User: The target is a DUF5680 domain-containing protein from an unclassified Bifidobacterium, possibly just one domain of it: MISTSLSSFLVSAKAATYAAEKPVTFEPAFPGSHEFRFAKDNLHYRDIYYGSLHFAGQEIVEDESRAMWSMVYSGGILSNSTNPDNKNRDGNATEIYRFLKLALRKVSSDAPYRGPASFEAGEYRYTNRYIGDISDFSGEETIYAGSLPVYHLHYSGGSLQ

The starting design is a 63-residue minibinder: VSRENLTPAERAERRANLREWLAFLEAEYAEVRENRPADPSQEQIDEEGDIRDLIRRVRAMLA

Folding the sequences together gives this model.
Amino acid sequence: MISTSLSSFLVSAKAATYAAEKPVTFEPAFPGSHEFRFAKDNLHYRDIYYGSLHFAGQEIVEDESRAMWSMVYSGGILSNSTNPDNKNRDGNATEIYRFLKLALRKVSSDAPYRGPASFEAGEYRYTNRYIGDISDFSGEETIYAGSLPVYHLHYSGGSLQ
Amino acid sequence: VSRENLTPAERAERRANLREWLAFLEAEYAEVRENRPADPSQEQIDEEGDIRDLIRRVRAMLA
């Protein structure tokens, strides 16, 4: 087989973009958004999102010029309370998102949406659960610091007609 | 309750993941420093410091 499968392509795209050590960014098509792109063979990947601590966006895969697959997502750092003494959460966010990046690099072609079913390093534990398959799926991922959930994201997607 | 009895294999896996994280962070830090502009923004300075501080924390976990 000389053509790139969608699952293999998605793993490559994620490793080259938001899971990369130094991702290449692109001038965004929409003011205020952030954008990543990746291409191999006939497939073109685009990830467009807004926000930082909480964020929302979409991934699109095109075969030549025809959009054929997408995933939408939203989530981010959790606030466990309206506690006014949580001024240092932004410092923890940097650490959480760098742990997330490491976890997302463990993505496999069996479930090429986000990260593995579980991944642990130090005090952090990443979990990911989904239903369906690459053509029609939904799922969620969570990061725990000890027993405390600190990050959560929902996603869904599949084949486009 | 959160201090469960980990098997030797589970402890080794968690430690291996910390070493992988450290290697990833060190590569990121090296890239940021190599691409540092002559007149870095405050945002770039803060990012570099954040990565350095996290590297120190992960090294301490491995000590």

How does it sit on the target?

Model: Every structure and binding outcome here is computed, not measured. The binder's first helix lays W21 against target R98, F99, L102 and Y124, and F24 against target A20, E21, K101 and R105. Its R14, N17 and L18 meet the target's F119 to G122 stretch, while its E20 and E28 form salt bridges with target K106 and R98. From the second helix, E47, I51 and L54 gather around target R98, D50 touches target T94, and R57 pairs with target E95.

User: After L18A/L54F as a first step, how well does this binder bind?

Model: Far less well, the prediction says. Binder L18 originally rests on target A121 and G122, and L54 on target E95 and R98. The variant trims one leucine and enlarges the other, but it has no reliable placement, so there are no new contacts to interpret. The starting design remains the current lead.

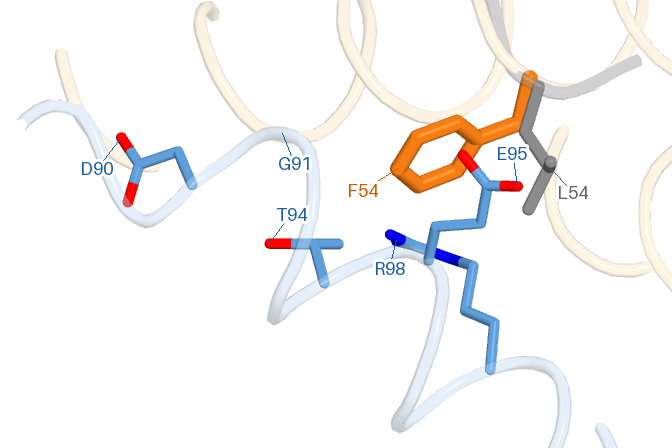
L54F near target T94, E95 and R98, with the old side chain gray, the new one orange and target residues blue. Dashes in these pictures mark polar contacts in a single prediction; the text counts only contacts that most of the models share.

User: Would you keep or drop L54F alone?

Model: Drop it; predicted binding suffers. The phenylalanine still touches target E95 but loses R98, as does binder L25. A rigid ring may fit poorly beside that arginine. The setback is smaller than with the pair, suggesting that L18A adds harm in that combination.

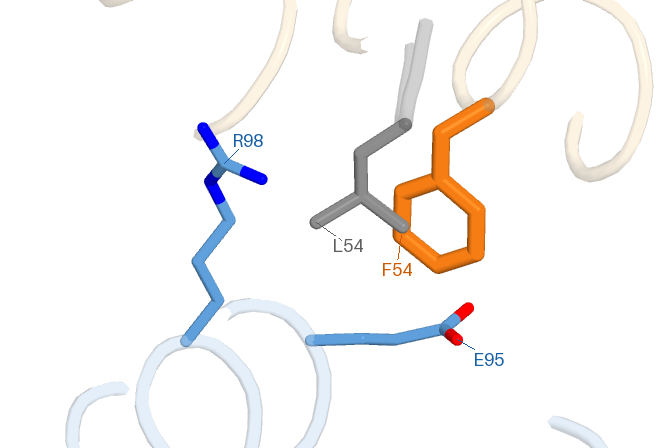
L54F beside target E95 and R98.

User: Would I51L/L54Q tighten or loosen the grip?

Model: Tighten it, in the model. Binder L51 lies against target R98 as isoleucine does, while Q54 keeps contact with target E95 and hydrogen-bonds to R98. A flexible amide plausibly suits these charged neighbors better than leucine, though neither mutation is isolated here. This becomes the current lead.

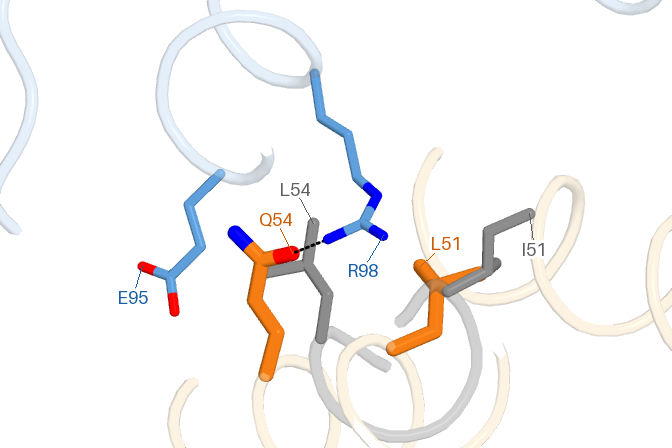
I51L/L54Q with target E95 and R98.

User: If E20T/R57I were made, would binding suffer?

Model: Yes, it is predicted to suffer badly. Binder E20 gives up its salt bridge to target K106 and its contact with L102, with threonine touching target A121 instead. On the second helix, I57 has no lasting contact to replace the bridge to target E95. The binder shifts, and its N17 loses the hydrogen bond to the target's E120 backbone. The charge pairs may help align the helices, so both stay.

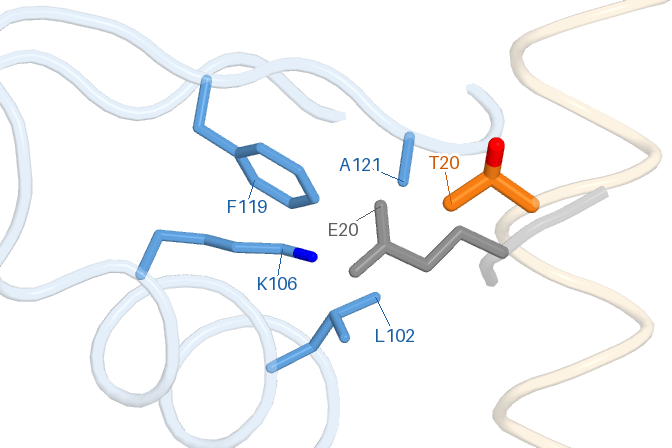
E20T among target L102, K106, F119 and A121.

User: Is the interaction likely to be reinforced by V1N/L25W/E31Q?

Model: No, it is expected to be severely undermined, and the current lead stands. Beforehand, the binder's loop residue V1 has no stable contact, L25 grazes target R98, and E31 sits near the like-charged target E21. Afterward, no convincing bound arrangement emerges. Tryptophan's bulk is a suspect, but this step cannot separate the mutations.

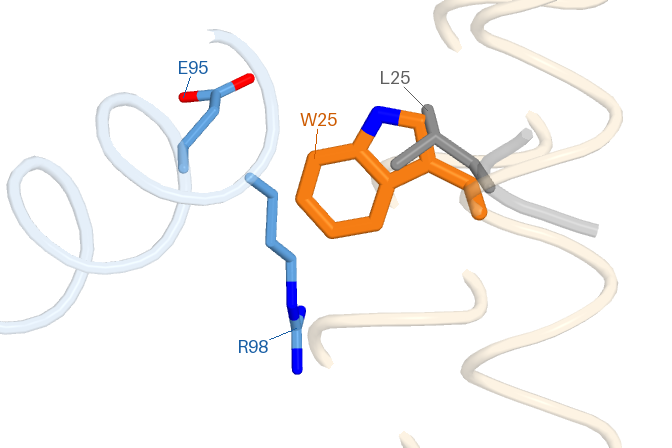
L25W near target E95 and R98.

User: Is W21F something I'd regret ordering?

Model: No, it improves predicted binding. On the first helix, phenylalanine retains tryptophan's contacts with target F99, L102 and A121, letting go of R98. The smaller ring may fit this hydrophobic patch more comfortably, although no added contact accounts for the gain. W21F joins the current lead.

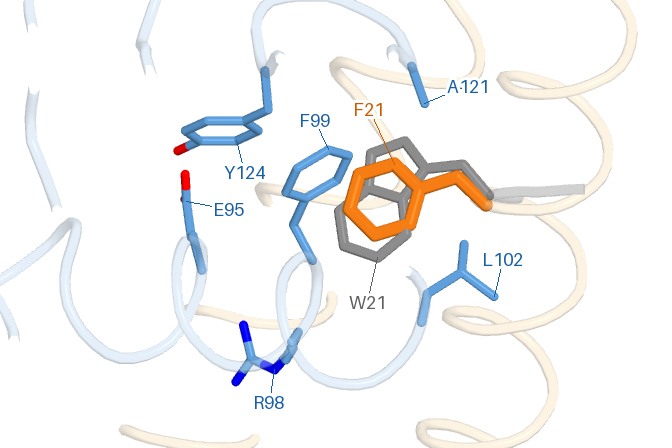
W21F amid target R98, F99, L102, A121 and Y124.

User: How well does it bind after E47D/D50S/M61K?

Model: Better than before, by prediction. On the second helix, E47 and D50 only brush the target. Now D47 engages target R98 through a salt bridge and a backbone hydrogen bond, and S50 hydrogen-bonds to it too. Binder K61 trades methionine's contact with target G122 for a salt bridge to E123. Short polar groups seem well placed around the arginine, but the credit belongs to the set, and all three are carried forward.

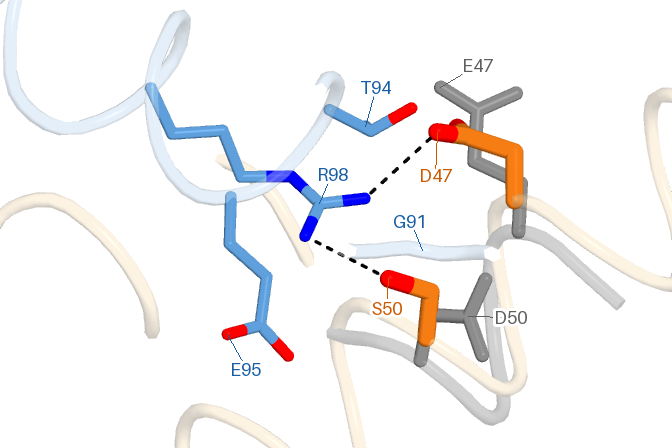
E47D/D50S near target G91, T94, E95 and R98.

User: Keep or drop D47E/L51I?

Model: Either way; computed binding hardly shifts. The longer E47 loses aspartate's bonds to target R98, while I51 leans on that arginine just as leucine does. The contacts don't explain why the loss costs so little, but neither D47 nor L51 appears essential. The current lead is unchanged.

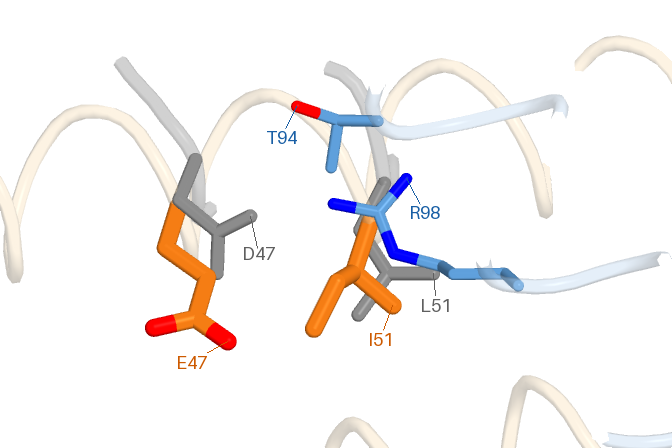
D47E/L51I beside target T94 and R98.

User: Would N17H/E28M/S50Q tighten the grip or loosen it?

Model: Loosen it greatly, according to the model. In the current lead, N17 nestles against target F119 and A121 and hydrogen-bonds to the E120 backbone, E28 pairs with target K101, and S50 bonds to target R98. The variant cannot be placed with confidence. Disturbing these polar links together may be too much, though no single culprit is identifiable, and it is set aside.

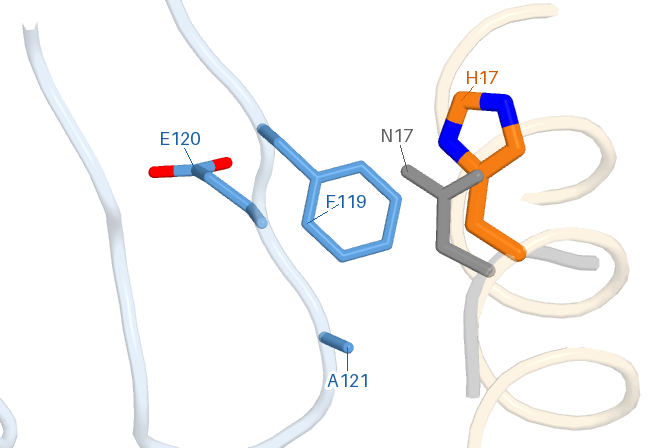
N17H laid onto the earlier design's pose, by target F119, E120 and A121.

User: Would binding suffer with V1M/F24D/L51I?

Model: Yes, modeled binding weakens. Binder F24 spreads across target R98, K101, L102 and R105, whereas aspartate offers only a salt bridge to R105. The binder's K61 bridge and D47 backbone hydrogen bond also disappear. Its position 1 still has no steady partner and position 51 still meets target R98, so losing the ring is the likeliest cause. Lysine and arginine have long hydrocarbon stems that an aromatic face can cover. None of these mutations is kept.

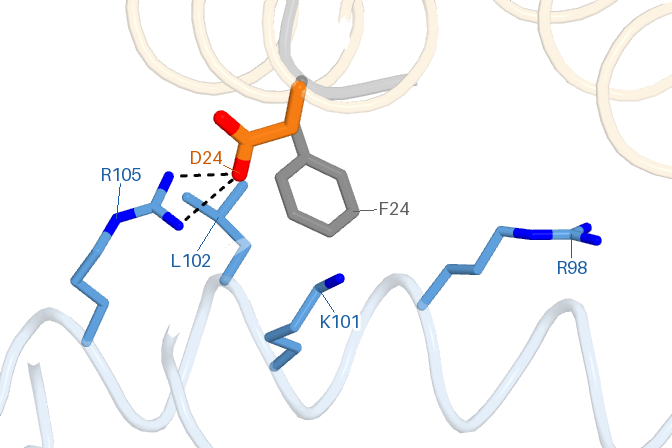
F24D against target R98, K101, L102 and R105.

User: Is L25W by itself likely to reinforce the interaction?

Model: No, the prediction has it heavily undermined. Binder L25 sits against target R98, and with tryptophan there no dependable pose is found. The large ring probably crowds the space around the arginine. This mutation could also be enough to explain the V1N/L25W/E31Q result. Leucine stays.

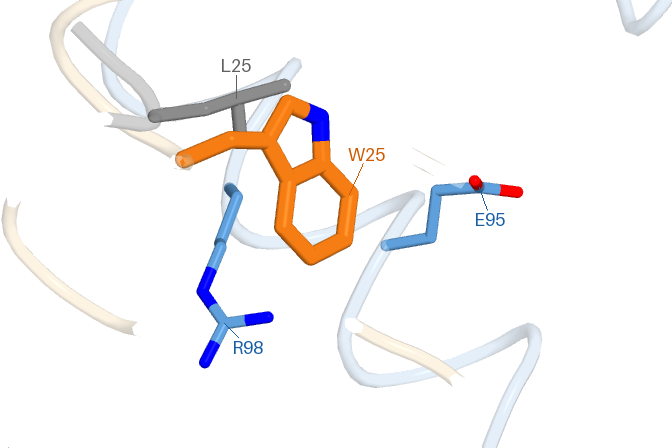
L25W alongside target E95 and R98.

User: Would I regret ordering F21W/L25I?

Model: Probably; predicted binding gets worse. Tryptophan adds target R98 and Y124 to the ring's neighbors, but I25 loses touch with R98. Binder E31 also parts from target K22, and D47 loses its backbone hydrogen bond. This fits the earlier preference for F21, though branched isoleucine may share the blame. Touching more residues need not mean fitting better, and the current lead holds.

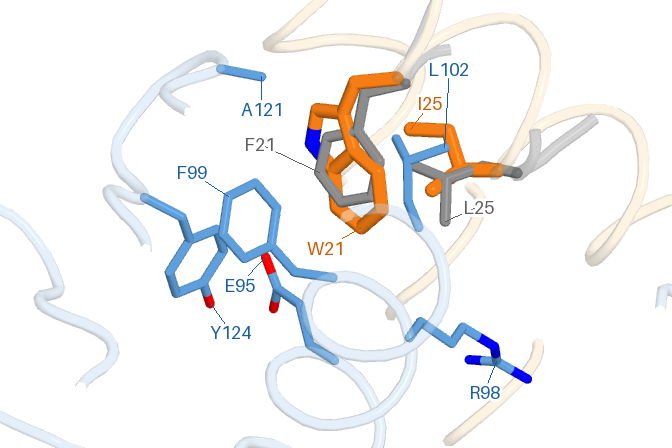
F21W/L25I with target R98, F99, L102, A121 and Y124.

User: After E31A, how well does it bind?

Model: About as well as before, in the model. Binder E31 forms a salt bridge with K22 in a target loop but also lies near that loop's E21. Alanine simply touches target E21. Losing an attraction and a repulsion together may even out. E31 is retained.

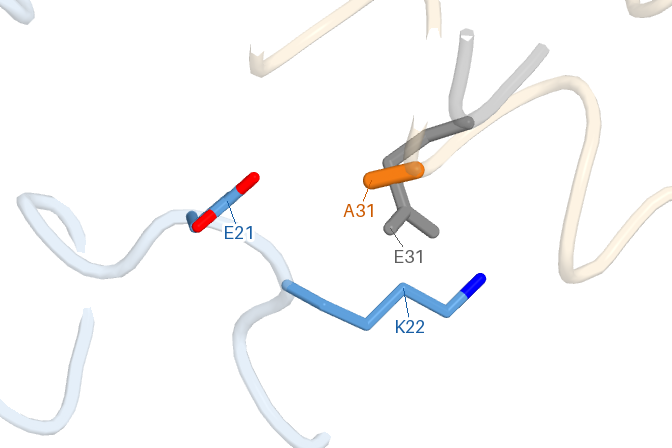
E31A next to target E21 and K22.

User: Would you keep the E28R variant or drop it?

Model: Either way; expected binding is much the same. The first helix loses its salt bridge to target K101, and arginine finds no regular partner, while binder L18 picks up target A121. The bridge may be worth little, as is common where water competes for the charges. The current lead keeps E28.

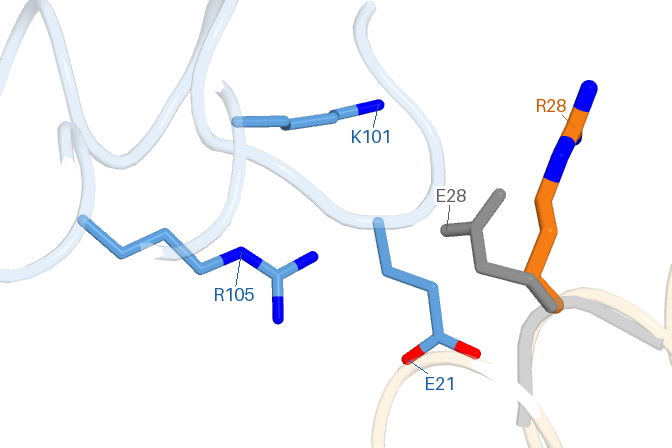
E28R near target E21, K101 and R105.

User: Does L51E tighten or loosen the grip?

Model: Neither, going by the prediction. Glutamate preserves leucine's packing against target R98 and adds a salt bridge to it. That arginine already has polar partners, and the cost of stripping water from another charge may cancel the benefit. L51 stays.

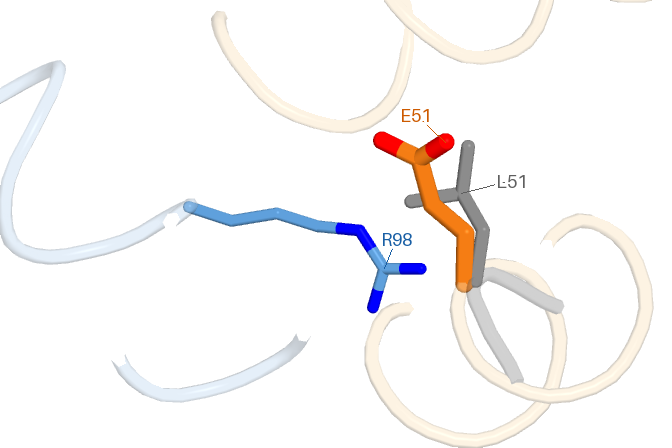
L51E beside target R98.

User: If L18I were made, would binding suffer?

Model: No, it is predicted to hold steady. Binder L18 rests on target G122, while isoleucine only skims A121 and G122. Target E123 also switches partners from binder K61 to R57. This spot seems to tolerate a hydrophobic side chain of similar size, but the mutation is not adopted.

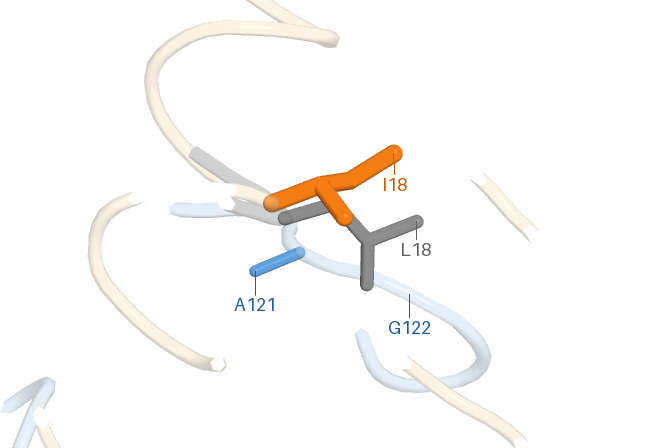
L18I by target A121 and G122.

User: Is E28N likely to reinforce the interaction?

Model: No, the modeled strength is left about as is. The shorter, neutral asparagine drops the bridge to target K101 and makes no persistent contact, and binder L18 again gains target A121. As with E28R, the bridge looks dispensable. The current lead stays as it is.

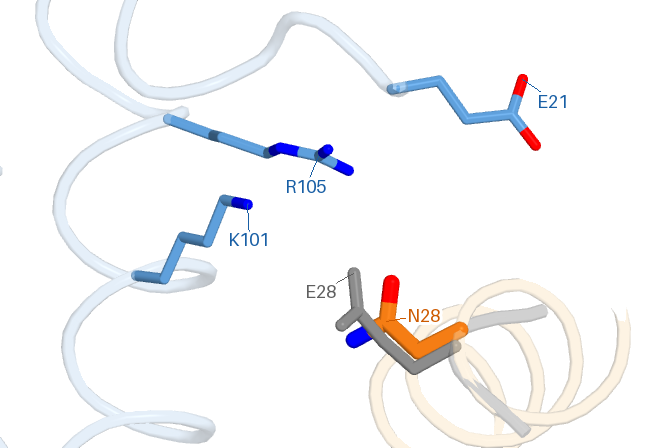
E28N with target E21, K101 and R105.

User: Which design comes out best overall?

Model: The one carrying W21F/E47D/D50S/I51L/L54Q/M61K, which has a confidently modeled interface and is predicted to bind far better than the start: VSRENLTPAERAERRANLREFLAFLEAEYAEVRENRPADPSQEQIDDEGSLRDQIRRVRAKLA

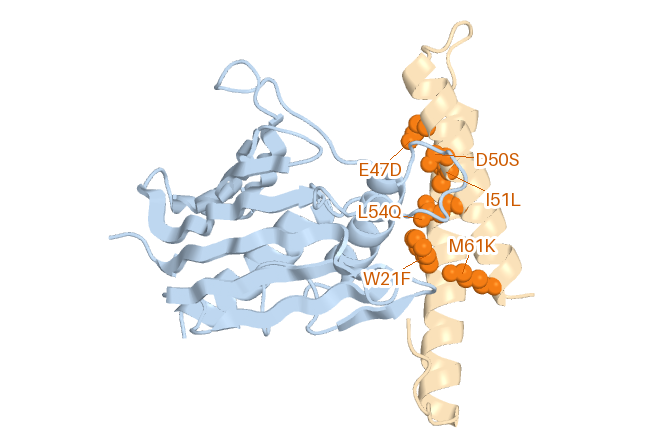
The whole final complex, with the target pale blue, the binder pale orange and side chains that differ from the start as orange spheres.

User: What does this target want from a binder?

Model: The predictions favor well-sized aromatic rings on the first helix: F21 on target F99, L102 and A121, and F24 across target R98, K101, L102 and R105. On the second helix, they favor surrounding target R98 with polar D47, S50 and Q54, plus packing from position 51, where leucine, isoleucine or glutamate can serve. Those gains come in groups, so individual shares are uncertain, and glutamate also appears acceptable at 47.

Around this center, the best design keeps N17 bonded to the target's E120 backbone and pairs binder R14, E20, R57 and K61 with target E120, K106, E95 and E123, respectively. Binder positions 28 and 31 are forgiving, and 18 accepts isoleucine.

The predictions argue most directly against tryptophan at binder position 25 and phenylalanine at 54, and prefer phenylalanine to tryptophan at 21. Combined mutations also counsel against shrinking L18 to alanine, trading the F24 ring for a charge, replacing N17, E28 and S50 at once, or removing the E20 and R57 salt bridges together.